Side-chain substitutions in a minibinder against an NTP pyrophosphohydrolase

The target is an NTP pyrophosphohydrolase from Bacilli, possibly a single domain of the enzyme, with the sequence: MNYKFWTVVMIQKEDRVLLLNRQHDHFKGYIPPGGKVDFPEGFAEGAIREVKEETGLDVQSLVFKGISHYTNPELHDHFIIYNYWTDHFTGEVLGSCNEGELEWVKISEARNYPMQEDIQVRFDLFFEPGTFEIHTMWDERNNQIDKRIIHKL

The starting binder is a 91-residue miniprotein with the sequence: VVVDSSDLAGLDLDEILAKGGHNPIFAMQFIRAIAKEDGLTREEFESLVENGDESVLAGFSDVRRSFMIQAVRDRKYDLDDVDFIMDGVEQ

Backbone model:
Amino acid sequence: MNYKFWTVVMIQKEDRVLLLNRQHDHFKGYIPPGGKVDFPEGFAEGAIREVKEETGLDVQSLVFKGISHYTNPELHDHFIIYNYWTDHFTGEVLGSCNEGELEWVKISEARNYPMQEDIQVRFDLFFEPGTFEIHTMWDERNNQIDKRIIHKL
Amino acid sequence: VVVDSSDLAGLDLDEILAKGGHNPIFAMQFIRAIAKEDGLTREEFESLVENGDESVLAGFSDVRRSFMIQAVRDRKYDLDDVDFIMDGVEQ
Repeated sequence: MNYKFWTVVMIQKEDRVLLLNRQHDHFKGYIPPGGKVDFPEGFAEGAIREVKEETGLDVQSLVFKGISHYTNPELHDHFIIYNYWTDHFTGEVLGSCNEGELEWVKISEARNYPMQEDIQVRFDLFFEPGTFEIHTMWDERNNQIDKRIIHKL
Repeated sequence: VVVDSSDLAGLDLDEILAKGGHNPIFAMQFIRAIAKEDGLTREEFESLVENGDESVLAGFSDVRRSFMIQAVRDRKYDLDDVDFIMDGVEQ
């Protein structure tokens, strides 16, 4: 049984969120800041560290929004993303980072941006009250999603 | 809400990779498929990750080679990531 853990943080200022525009062909698209959790740090600490490294912002508090849980039943894998939201931060956004350019995007316009597929799926859930769990099951034989289940909790 | 979906049905692996915009979870799954089909060994993958040894990919299609190189570089893979991926390949 194998596990990988990531975090993402949807950072909101007024009617805008901070997204990273990734510019590499295979991984291009808009995503919120985030990254791998470095064992043995906690998930919240990892989320804050990644935001600082990628954006320069110092997150003061986080709201837990839920988990994205990907499973590969053939290989007994678990991929888990801890999803956070915040509007409590200090500092000034870096102009860019090694992975791409940072941009404040109006929430109402964000659907017109080329977001990565899994971000598009959960984007609106970050701004709704409550938490979510998204379970995505991988079809190993066909290299694709078998099914995806969304729970609003 | 329950949503069943199939986003990539009917495409071969190279067509899937060429679409771009992949997330880190899909990346690891696709690398396993590449490793199985092209015969990448654990030692070769370790060499790519630790030494930047792109020669281990010489027989791969252009899109597979590009994907492997970008994934290792952009996702900053280490040997724990190699072990995670290859444990699923070598079963």

The site spans several strands and loops of the target. The strands expose aromatic Y70, F79 and W138 alongside charged K4, K36 and D77, and one loop presents H26 and F27. The binder lays helix 2 across the strands, meets the loop with helix 4 and residues 21 and 22, and reaches the target's N-terminus with helix 5.

All structures and effects described here come from computation, and none from experiment. Each mutant is compared with the template, the best design up to that point.

Following R75F in binder helix 4, the complex is predicted to be more stable. The arginine sits close to target R22, placing like charges together, whereas the phenylalanine rests against target F27. Binder Q70 also gains contact with F27. Relief of repulsion and the new aromatic packing probably both help, though this substitution cannot separate them. R75F enters the template.

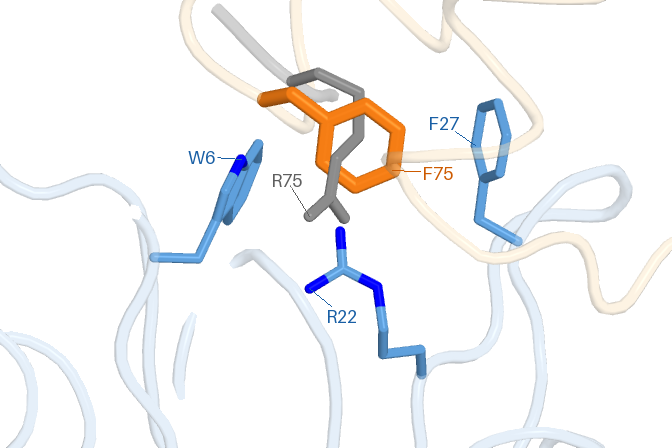
R75F with target W6, R22 and F27; in all close-ups the old side chain is gray, the new one orange and the target residues blue. These views use one predicted model apiece and draw its polar contacts as dashes; the text counts only contacts that most of the models share.

The binder carrying F84H, in helix 5, is predicted to underperform the template. Phenylalanine lies against target N2, Y3, K4, D77 and F79. Histidine keeps the packing with N2 and hydrogen bonds to D77, but gives up the rest. The whole binder shifts, losing contacts as far away as target H26 and I145. The smaller, more polar ring seems unable to anchor this end of the interface, and F84 stays.

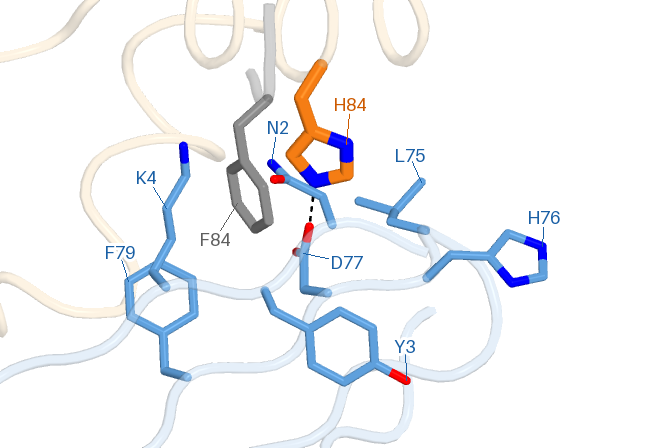
F84H with target N2, Y3, K4, D77, F79 and their neighbors.

With F67V introduced in helix 4, the computed affinity falls. Phenylalanine covers target H26 and F27, and its backbone hydrogen bonds to H26. Valine touches only H26 and lacks that bond, and the backbone bond from binder L17 to H26 disappears too. A short, branched side chain probably cannot reach far enough to hold the target loop. The template keeps F67.

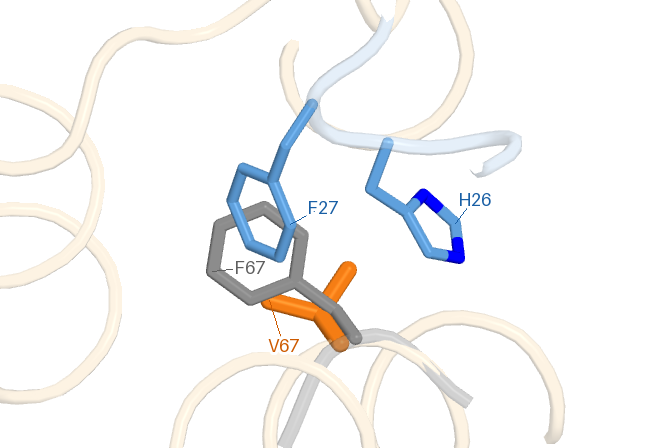
F67V with target H26 and F27.

Against the template, I16K in helix 1 likely wins on predicted binding. Isoleucine has no lasting contact with the target. Lysine reaches the backbone of target N142 and N143, hydrogen bonding there and to Q144, while elsewhere binder K76 pairs with target E99. A long, flexible chain ending in an amine suits exposed backbone carbonyls, which may account for the gain. I16K is carried forward with R75F.

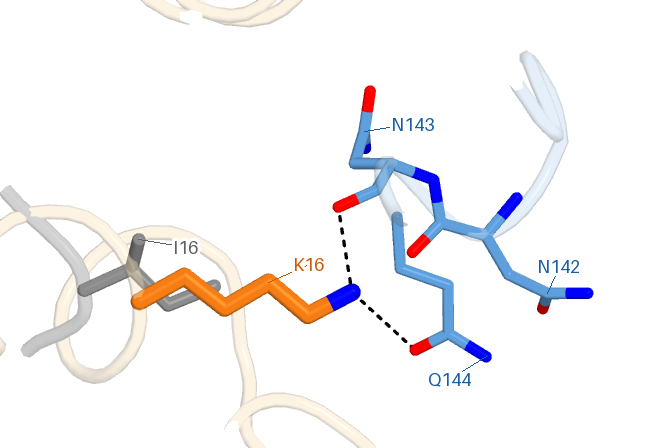
I16K with target N142, N143 and Q144.

F26Q, in helix 2, appears to have no effect on modelled binding. Phenylalanine nestles among target Y70, W138 and I145, while glutamine only grazes the latter two. The backbone of binder F75 gains a hydrogen bond to target K36, but the contacts do not readily explain why so much packing can be spared. The template retains F26.

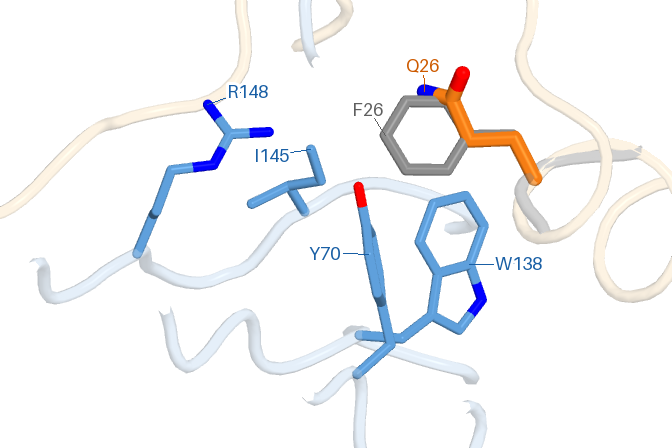
F26Q with target Y70, W138, I145 and R148.

The substitution F84Y is made in helix 5, and the predicted outcome for binding is no change. Tyrosine preserves the packing against target N2, Y3, K4 and D77, exchanges F79 for H78, and hydrogen bonds to the H78 backbone. Taken with the histidine mutant, this suggests that the position needs a ring that stays against target Y3 and K4, and that an added hydrogen bond counts for little. F84 remains.

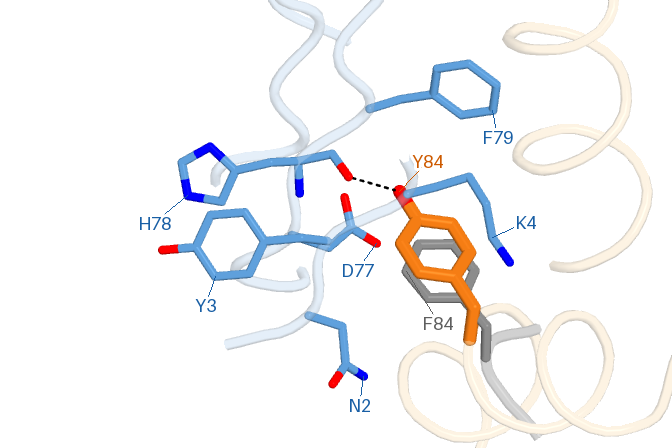
F84Y with target N2, Y3, K4, D77, H78 and F79.

Following I25Y in helix 2, the modelled complex is more stable. Isoleucine makes nonpolar contacts with target W6, Y70, F79 and I81. Tyrosine keeps Y70 and F79, leaves W6 and I81, and extends to target D77, hydrogen bonding to it and to the backbone of N72. Binder Q29 also gains a bond to D77, and binder P24 settles against target F79 as binder Q29 and F84 leave it. Tyrosine suits a border between aromatic and polar surface, although the gain could also come from this rearrangement of its neighbors. I25Y joins the template.

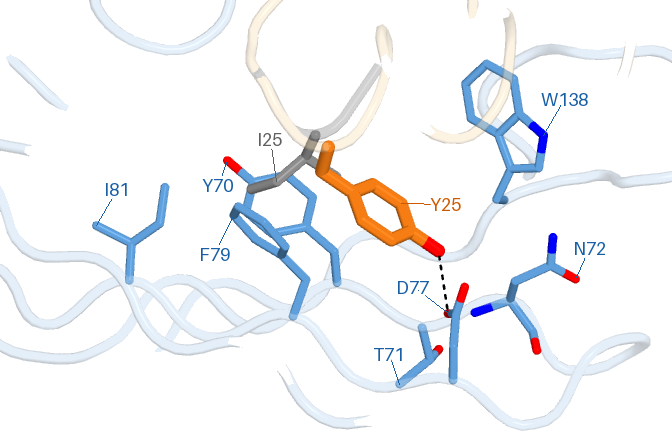
I25Y with target Y70, N72, D77, F79, I81 and their neighbors.

The mutant carrying M28Y, a turn further along helix 2, is expected to match the template in binding. Methionine touches target F79, and tyrosine adds packing with target K4 and a hydrogen bond to W6. At the same time, binder Y25 loses its bonds to target N72 and D77. The neighboring tyrosines may be trading one set of contacts for another, and M28 is kept.

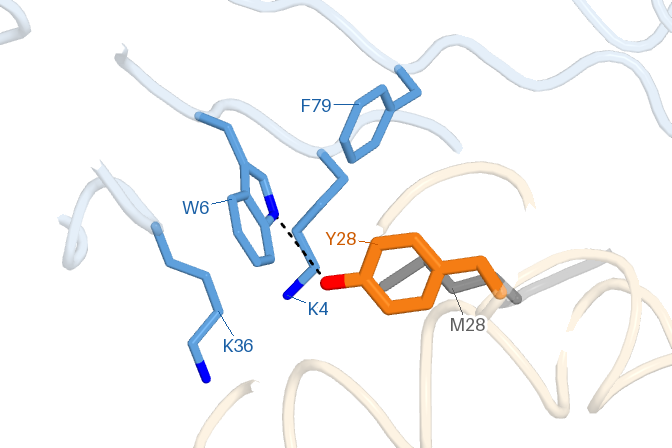
M28Y with target K4, W6, K36 and F79.

With Q70E introduced in helix 4, the predicted affinity holds steady. Glutamate has nearly the shape of glutamine and retains both the hydrogen bond to the backbone of target H26 and the packing against H26 and F27. Its charge comes close to that of target D25, apparently at little net cost. The template is unchanged.

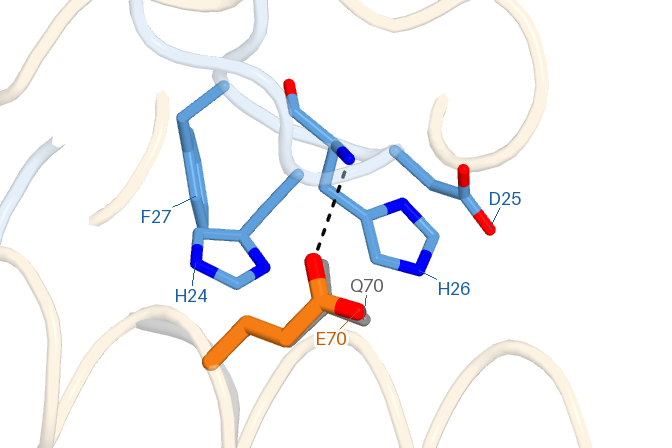
Q70E with target H24, D25, H26 and F27.

Against the template, G20S in the loop before helix 2 likely ties on computed binding. Glycine only skims target H26, and serine makes similarly faint contact with H26 and F27. Nearby, binder G21 loses its backbone bond to H26, while binder H22 gains contact with target R22 and I31. The loop seems to adjust without net benefit, and G20 stays.

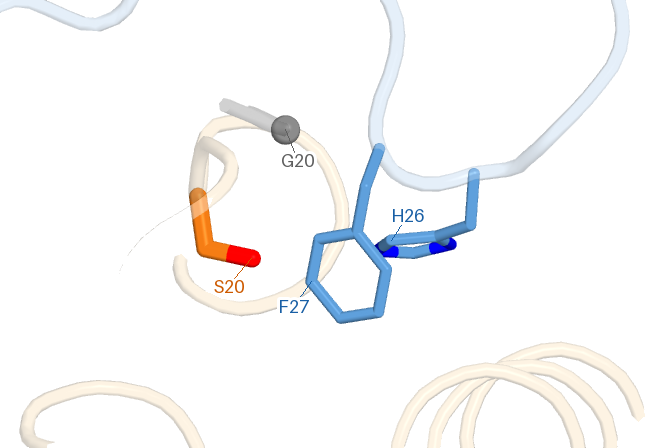
G20S with target H26 and F27.

D4V, in the binder's N-terminal strand, appears to leave predicted binding unaffected. Aspartate forms a salt bridge with target R148 but also lies near the like charge of target E117. Valine has neither interaction and merely brushes target I145, K147 and R148. The lost attraction and the lost repulsion plausibly cancel. The substitution is not adopted.

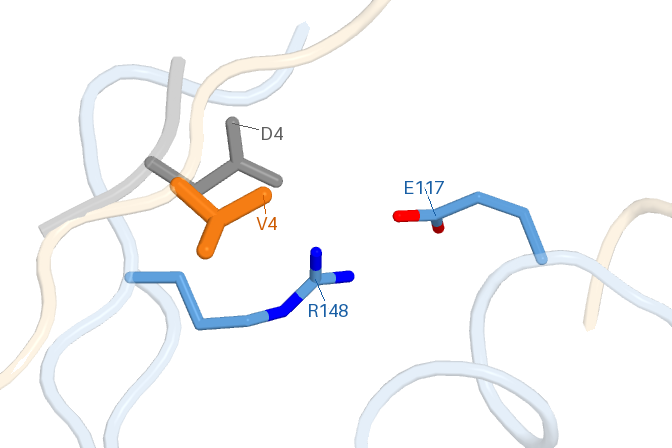
D4V with target E117 and R148.

F67V is made again, now in a template containing K16 and Y25, and the predicted outcome for binding is a decline. As before, valine keeps contact with target H26 but loses F27 and the backbone bond to H26. Binder L17 again lets go of H26, and binder A9 and K16 lose contacts with target Q144 and N143, respectively. The intervening gains evidently do not make the ring dispensable, so F67 is retained.

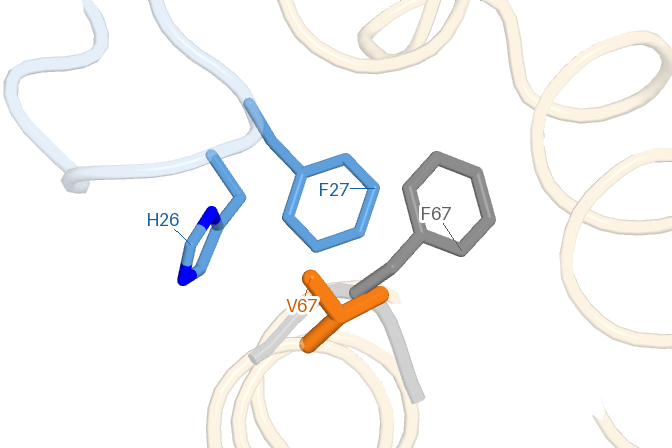
F67V in the template containing K16 and Y25, with target H26 and F27.

Following Y25A in helix 2, the complex is computed to be about equally stable. Alanine still touches target Y70 and F79 but cannot hydrogen bond to N72 or D77. Meanwhile, binder N23, M28 and Q29 gain packing against target D118, K4 and N72, respectively, which may compensate. The tyrosine's hydrogen bonds therefore seem inessential, and the contacts leave it unclear why alanine keeps pace with tyrosine when isoleucine does not. Y25 stays in the template.

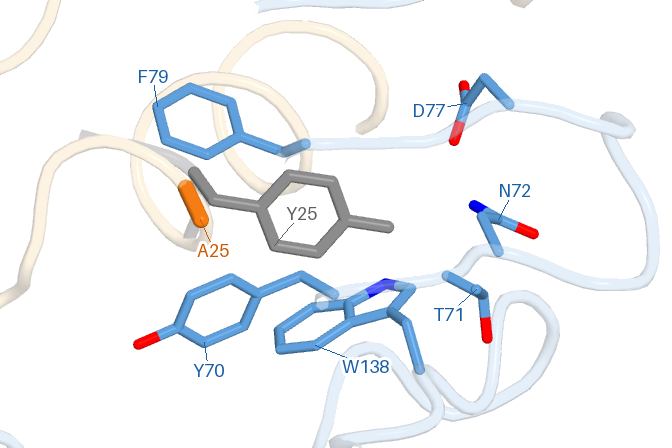
Y25A with target Y70, T71, N72, D77, F79 and W138.

The binder carrying H22F, in the loop before helix 2, matches the template in predicted binding. Either ring leans on target F27. The mutant adds a main-chain hydrogen bond with target H26, while binder K16 loses its packing against target N143. The polar atoms of histidine seem unimportant here, but with nothing gained H22 is kept.

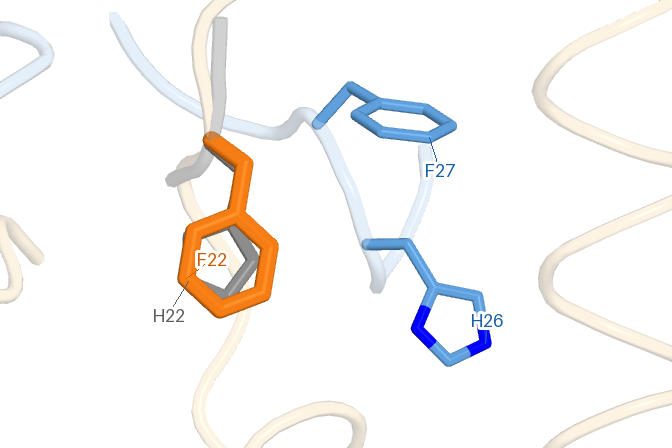
H22F with target H26 and F27.

With F67H introduced in helix 4, the modelled affinity holds steady. Unlike valine, histidine preserves the contact with both target H26 and F27 and the backbone bond to H26, and it adds a side-chain bond to H26. The bond from binder L17 to H26 is lost here as well, so that loss alone is unlikely to explain the valine results. What seems to matter is a flat ring that spans both loop residues. The template keeps F67.

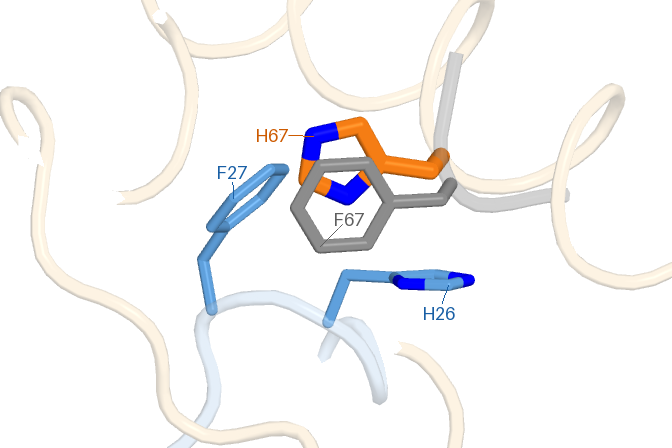
F67H with target H26 and F27.

The best design of the series is I16K/I25Y/R75F. It is predicted to bind far better than the starting binder, and its interface is modelled with confidence. Its sequence is: VVVDSSDLAGLDLDEKLAKGGHNPYFAMQFIRAIAKEDGLTREEFESLVENGDESVLAGFSDVRRSFMIQAVRDFKYDLDDVDFIMDGVEQ

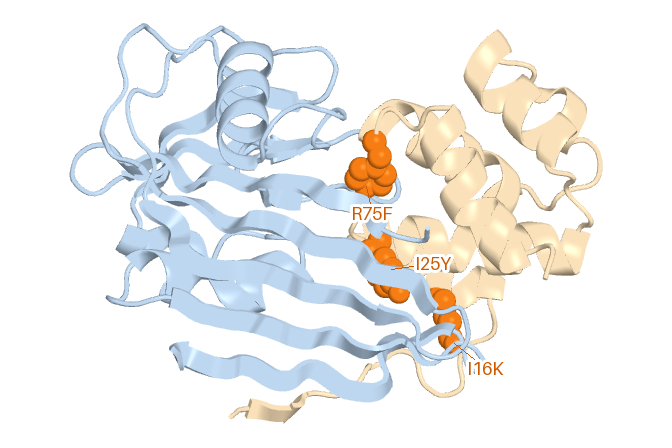
The whole complex of the I16K/I25Y/R75F binder (pale orange) with the target (pale blue), with the substituted side chains as orange spheres.

The predictions favor a binder that surrounds the target's H26 and F27 with rings. Binder position 67 takes phenylalanine or histidine, and position 75 does better with phenylalanine than with a positive charge beside target R22. Binder position 84 calls for phenylalanine or tyrosine against the target's N-terminal residues, and position 16 for a long hydrogen-bond donor such as lysine that can reach the backbone of target N142 and N143. Over target Y70 and F79, binder position 25 favors tyrosine above isoleucine, although alanine serves about as well as tyrosine.

Binder positions 4, 20, 22, 26, 28 and 70 each tolerate the one alternative examined, and extra contacts there bring no predicted gain. The choices to avoid are a short, branched side chain at binder position 67, a small polar ring at 84, and arginine at 75.